# Fitting a nanobody to a Parcubacteria nucleotidyltransferase domain

A surface that mixes hydrophobic side chains, exposed backbone and charged groups sets a binder a difficult chemical problem: it must cover the greasy parts without stranding polar atoms away from water. Such a site was the goal here, on a polymerase beta nucleotidyltransferase domain-containing protein from the unclassified Parcubacteria group. The binder was a 122-residue nanobody. All structures and changes in binding were predicted by computation, and none was confirmed by measurement.

Target sequence: MNLTKKQLKELEKCFKKEPLVKLAYLFGSQATGDTGPLSDYDFAVYADTNDKKESFYLKCRLNGCITGILHTDKVDVVMLDHSDSPVLKYNAIVDGILLYEQEPYKVQVEPRVMNEYFDYTQNMIRHQLTNLTI

Starting nanobody: EVQLVESGGGVVQPGRSLRLSCAASGFDFIYYDMHWVRQAPGKGLEWIGNINVLGTAKYNPSLKSLVTISRDDSTNTLYLQMNSLRAEDTAIYYCARRRGAYGSGLEGLDSWGKGTLVTVSS

Numbering runs sequentially along each chain, with no antibody scheme applied.

## CDR3 and the target's N terminus

The first design changed A to G at position 101 in the binder's CDR3. The alanine had rested against target Y25 and L98, while its backbone hydrogen-bonded to I93, G96 and K106. Incorporating glycine was predicted to leave affinity about the same. The side-chain packing disappeared but the hydrogen bonds remained, suggesting that the methyl group was dispensable here. The starting nanobody stayed the best design so far.

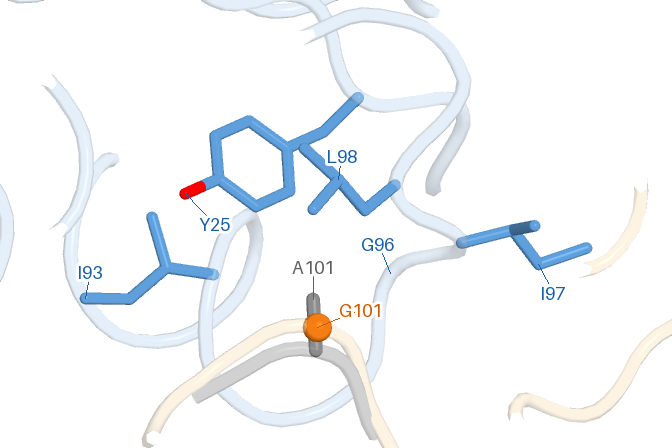
A to G at position 101, with the old side chain gray, the new residue orange, and target Y25, I93, G96 and L98 blue. Here and below, any dashes link polar atoms that lie close in one sampled model; some don't hold up in repeat predictions, and the text doesn't count them.

The next design combined A to S at position 101 with L to S at position 106, where the binder's leucine had no steady target partner. Predicted affinity was far lower than for the best design so far, and no reliable binding pose emerged. A hydroxyl may have suited the alanine's hydrophobic neighbors poorly, or the leucine may have supported the loop.

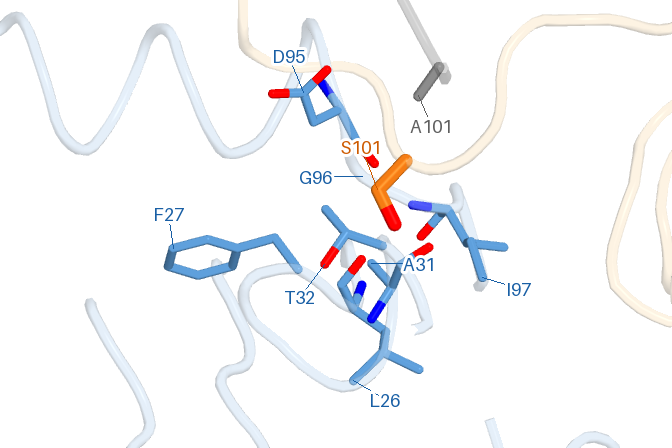
A to S at position 101, overlaid on the earlier pose near target D95, G96 and I97.

In CDR1, Y to E at position 31 replaced a tyrosine that lay against target M1, L3 and L8 and hydrogen-bonded to the L3 backbone. Where this mutation was made, computed affinity fell steeply. The complex could not be modelled with confidence, plausibly because a carboxylate was a poor substitute for a ring on that greasy patch.

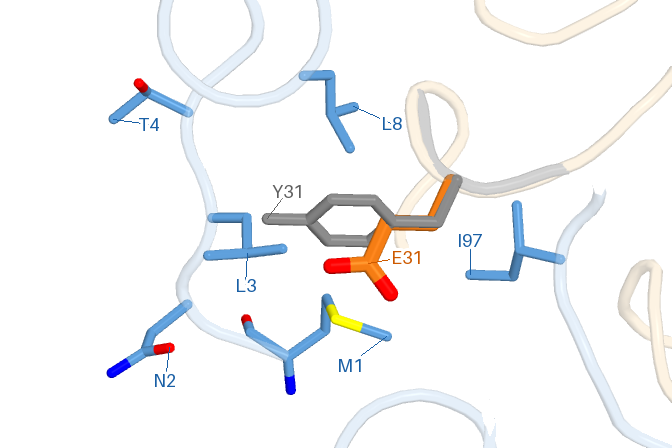
Y to E at position 31, overlaid on the earlier pose near target M1, L3 and L8.

G to W at position 100 altered a CDR3 glycine that only grazed target I93, V94, D95 and G96. The predicted verdict was a severely impaired binder, with no dependable pose. The loop probably lacked room for an indole, or needed backbone angles that glycine adopts most easily.

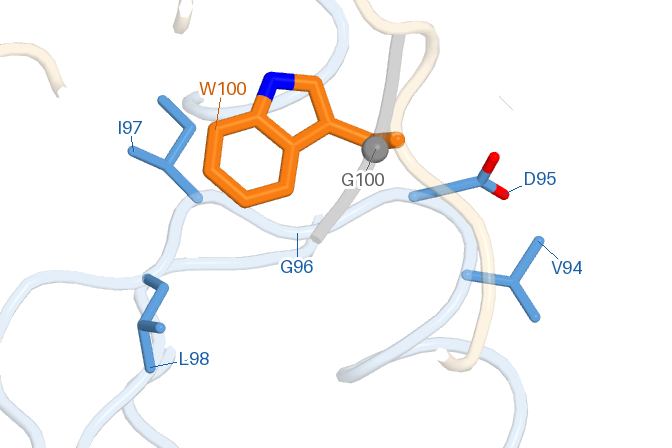
G to W at position 100, overlaid on the earlier pose near target V94, D95 and G96.

## Around the target's strand residues

Still on the starting sequence, V to W at position 53 enlarged a CDR2 residue that had leaned on target I97. The mutation was evaluated for its effect on binding, and the computed call was unfavorable. Tryptophan reached target L8, K9, E12 and L99 and hydrogen-bonded to the L98 backbone, but binder L54 lost its contact with target L8, and binder Y102 lost target V94. The ring apparently competed for a surface that its neighbor already covered.

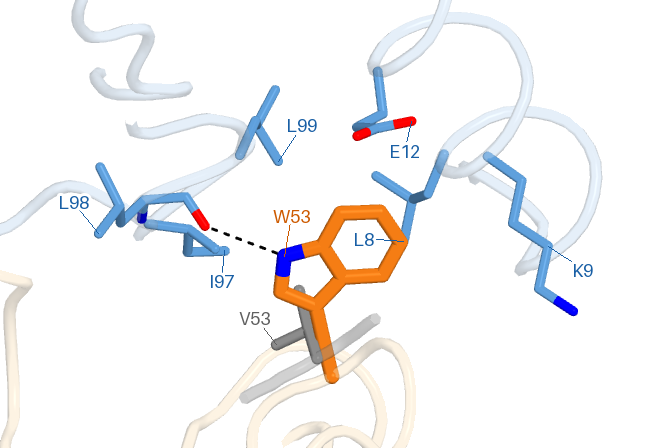
V to W at position 53, with target L8, K9, E12, I97, L98 and L99.

Another design paired V to A at position 53 with A to G at position 101, trimming side chains that touched target I97, Y25 and L98. In this variant, the modelled interaction was greatly weakened, and no convincing complex formed. Since the glycine alone had been tolerated, the cost probably came from shortening the valine or from losing both contacts together.

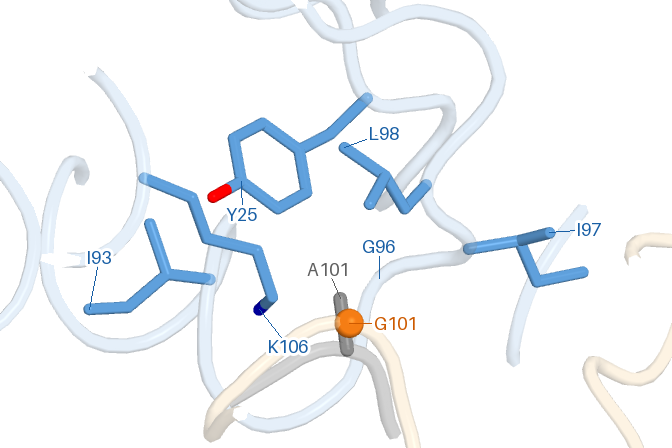
A to G at position 101 in the paired design, with target Y25, I97 and L98.

A to L at position 101 put a larger hydrophobic group where alanine met target Y25 and L98. Incorporating it was predicted to reduce affinity sharply, and the binder's placement became uncertain. Leucine may have pushed the loop too far out to make its backbone hydrogen bonds.

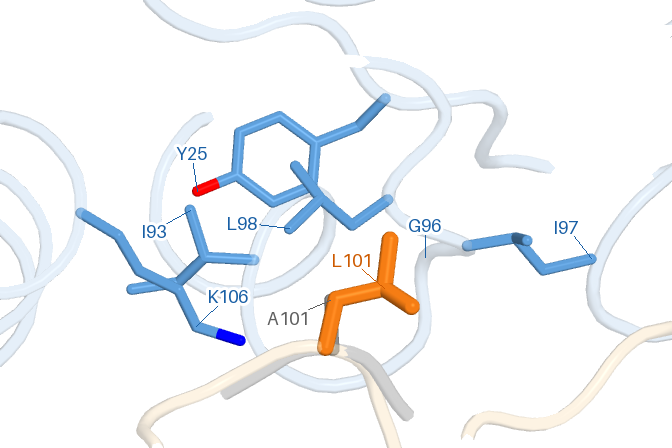
A to L at position 101, with target Y25, I93, G96 and L98.

Y to T at position 31 came together with A to I at position 101, changing the residues on the target's N-terminal patch and on its Y25 and L98. Expected affinity was much lower than for the best design so far, with no trustworthy pose. Either removing the ring or crowding CDR3 with a branched side chain could have been responsible.

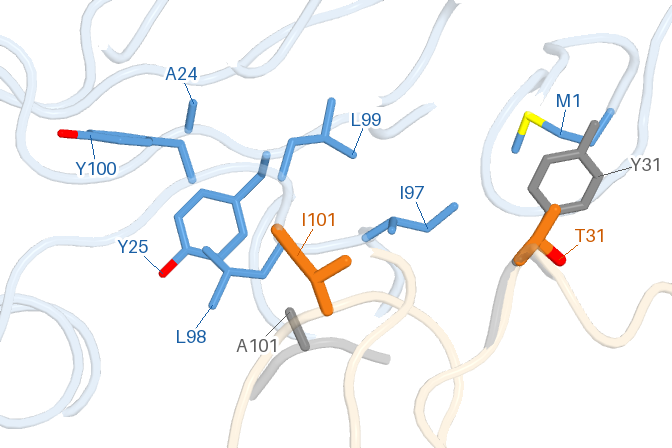
Y to T at position 31 and A to I at position 101, overlaid on the earlier pose near target M1, Y25 and L98.

## CDR3 along the target's helices

G to L at position 100 revisited the glycine that skimmed target I93 through G96. With leucine there, predicted affinity dropped a long way, and the binder found no clear seat. As with tryptophan, crowding or lost backbone freedom seemed likely, so light contact had not meant spare room.

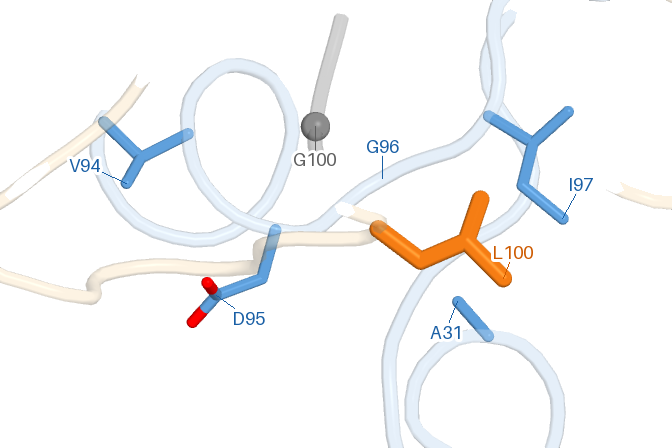
G to L at position 100, overlaid on the earlier pose near target V94, D95 and G96.

R to N at position 99, where arginine had brushed target D95, was combined with G to P at position 100. The computed verdict was a badly impaired binder whose pose was unresolved. Proline restricts the backbone, which fitted a need for glycine, although losing the arginine's charge may also have mattered.

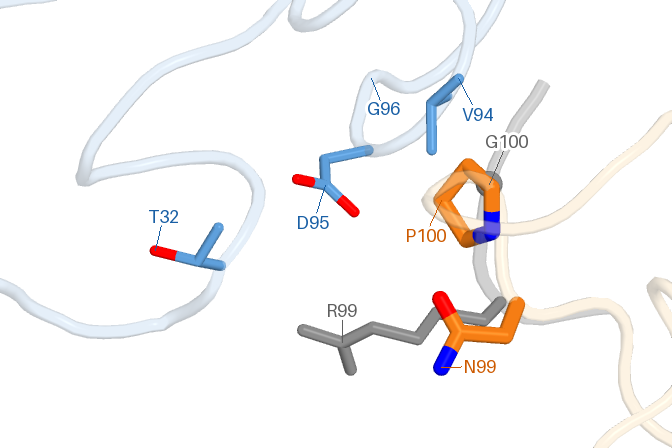
R to N at position 99 and G to P at position 100, overlaid on the earlier pose near target V94 and D95.

Y to L at position 102 replaced a ring nestled against target I93, V94, E110 and M114, on a residue whose backbone hydrogen-bonded to I93. When its effect on binding was evaluated, the prediction was unfavorable. Leucine kept all the same partners, so the contacts alone did not explain the loss. A broad, flat ring may simply have covered them better.

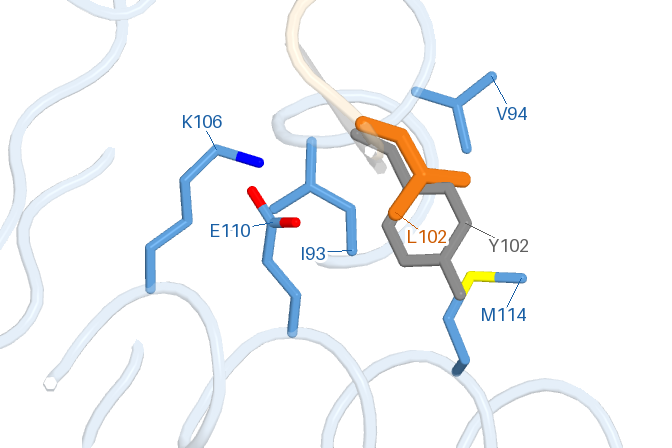
Y to L at position 102, with target I93, V94, E110 and M114.

Y to F at position 31 removed the hydroxyl from the ring beside target L3, while G to S at position 103 changed a residue whose backbone bonded to target K106 and E110. In this variant, the predicted interaction was drastically weakened and yielded no reliable structure. A lost CDR1 hydrogen bond and a distorted CDR3 were both plausible, and the pair could not separate them.

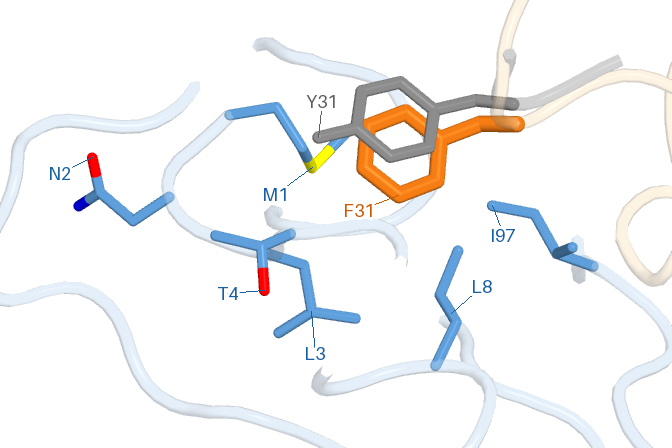
Y to F at position 31, with target M1, L3 and L8.

## The CDR1 and CDR3 contacts

The starting nanobody was still the best design so far when D to T at position 28 was combined with I to M at position 30. The aspartate had no lasting target contact, and the isoleucine only brushed target L3 and K5. Incorporating both was predicted to boost affinity, and they were carried forward. Binder T28 remained without a steady partner, whereas M30 settled against target T4 and K5. Methionine's flexible reach offered a likely explanation, though neither mutation was tested alone.

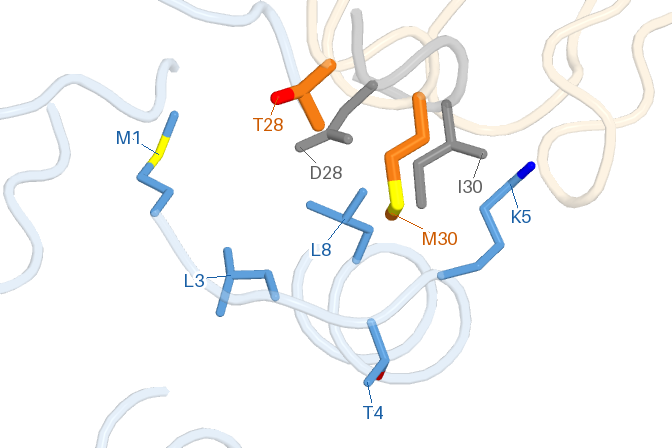
D to T at position 28 and I to M at position 30, with target L3, T4 and K5.

On that background, M to I at position 30 exchanged the residue on target T4 and K5, and A to G at position 101 removed the methyl against target Y25 and L98. Computed affinity was lower than for the best design so far. Isoleucine made only glancing contacts with target L3, K5 and L8, while glycine kept its bonds to target G96 and K106 but lost I93. This fitted a useful role for methionine, although the glycine may have shared the blame.

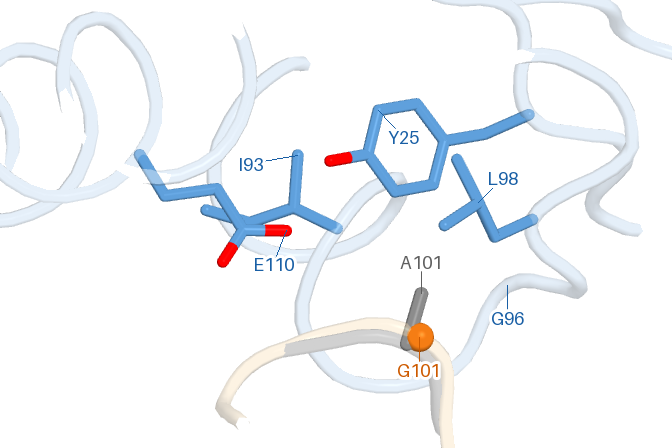
A to G at position 101, with target Y25, I93, G96 and L98.

Y to D at position 31 replaced a tyrosine that, in the best design so far, touched target M1 and I97 and hydrogen-bonded to the M1 and L3 backbones. Where aspartate was introduced, modelled affinity plunged and no credible pose remained. Like glutamate, it probably brought a charge that was costly to bury while giving up the ring's packing.

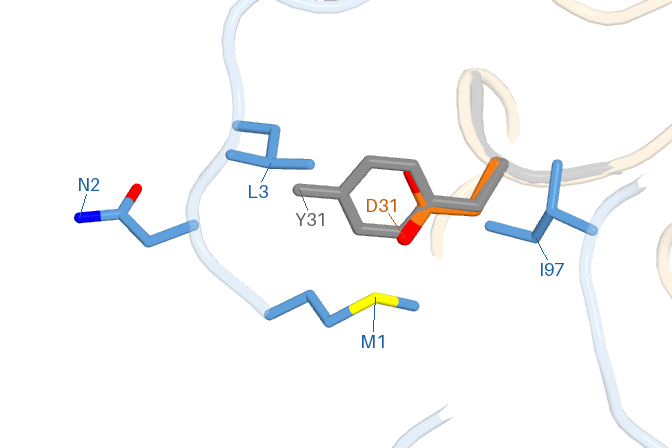
Y to D at position 31, overlaid on the earlier pose near target M1, L3 and I97.

G to Y at position 103 added a ring to the residue whose backbone engaged target K106 and E110. The predicted verdict was a greatly impaired binder that could not be placed reliably. Together with the earlier serine-containing design, this suggested that the loop had little tolerance for a side chain here.

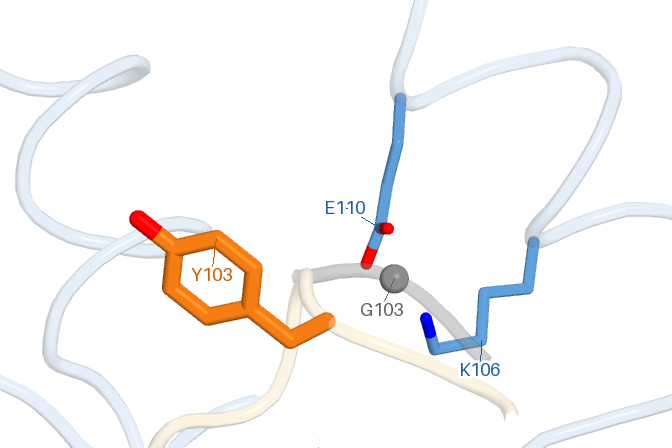
G to Y at position 103, with target K106 and E110.

## The edge of CDR2 and the base of CDR3

G to D at position 55 changed a CDR2 glycine with no consistent target contact. Evaluated for its effect on binding, the mutation received a favorable prediction and was kept alongside T28 and M30. The aspartate formed salt bridges with target K5 and K9, and the backbone of binder V53 gained a hydrogen bond to K5. Those lysines lay one helical turn apart, which probably let a single carboxylate serve both.

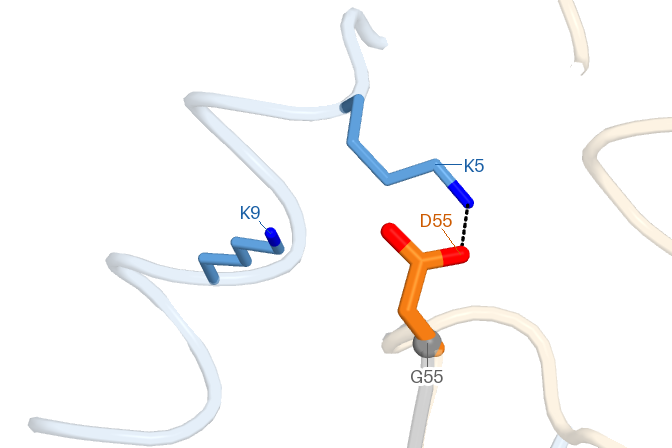
G to D at position 55, with target K5 and K9.

R to K at position 98 exchanged one positive residue for another at the base of CDR3, where arginine had no stable target partner. In this variant, the computed interaction was strengthened, and the mutation was retained. Lysine had no stable partner either, so the contacts did not explain the gain.

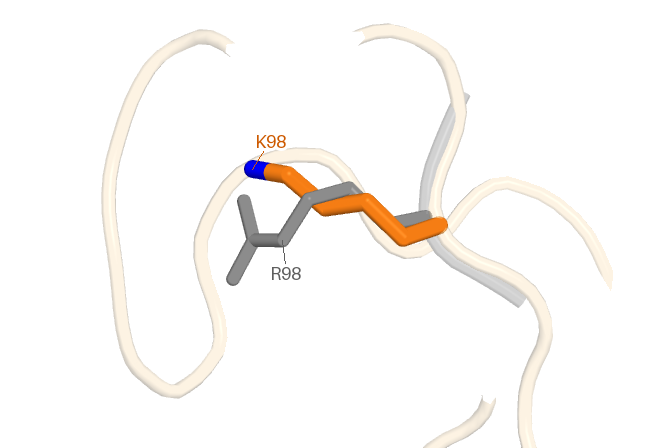
R to K at position 98, with no target residue close enough to be drawn.

## The interface as a whole

The best design overall carried T28, M30, D55 and K98, and its predicted binding ranked far above that of the starting nanobody.

Final nanobody: EVQLVESGGGVVQPGRSLRLSCAASGFTFMYYDMHWVRQAPGKGLEWIGNINVLDTAKYNPSLKSLVTISRDDSTNTLYLQMNSLRAEDTAIYYCARKRGAYGSGLEGLDSWGKGTLVTVSS

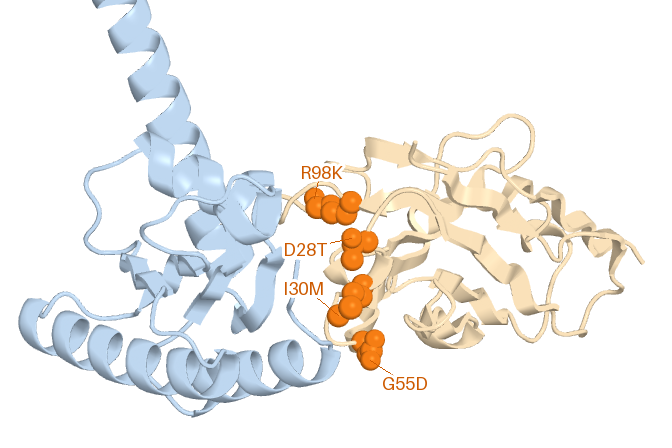
The final complex, with the target pale blue, the binder pale orange, and side chains that differ from the start as orange spheres.

The predictions favored a compact CDR3 whose backbone could bond to target I93, G96, K106 and E110. That meant glycine at binder positions 100 and 103, tyrosine over leucine at 102, and alanine at 101, where glycine was tolerated alone but fared worse in both combinations. In CDR1 they favored Y31 for packing and hydrogen bonding at the target's N terminus, with M30, accompanied by T28, reaching target T4 and K5.

In CDR2, the favored arrangement placed a modest valine at 53 on target I97, left binder L54 on target L8 and L99, and offered D55 to target K5 and K9. Binder K58, D73 and R99 added modelled salt bridges to target E101, K5 and D95, respectively, though none was varied alone, and lysine was preferred at binder position 98 for unclear reasons. The predictions argued against acids at position 31, extra bulk at 53, 100, 101 or 103, and shrinking 53 and 101 together.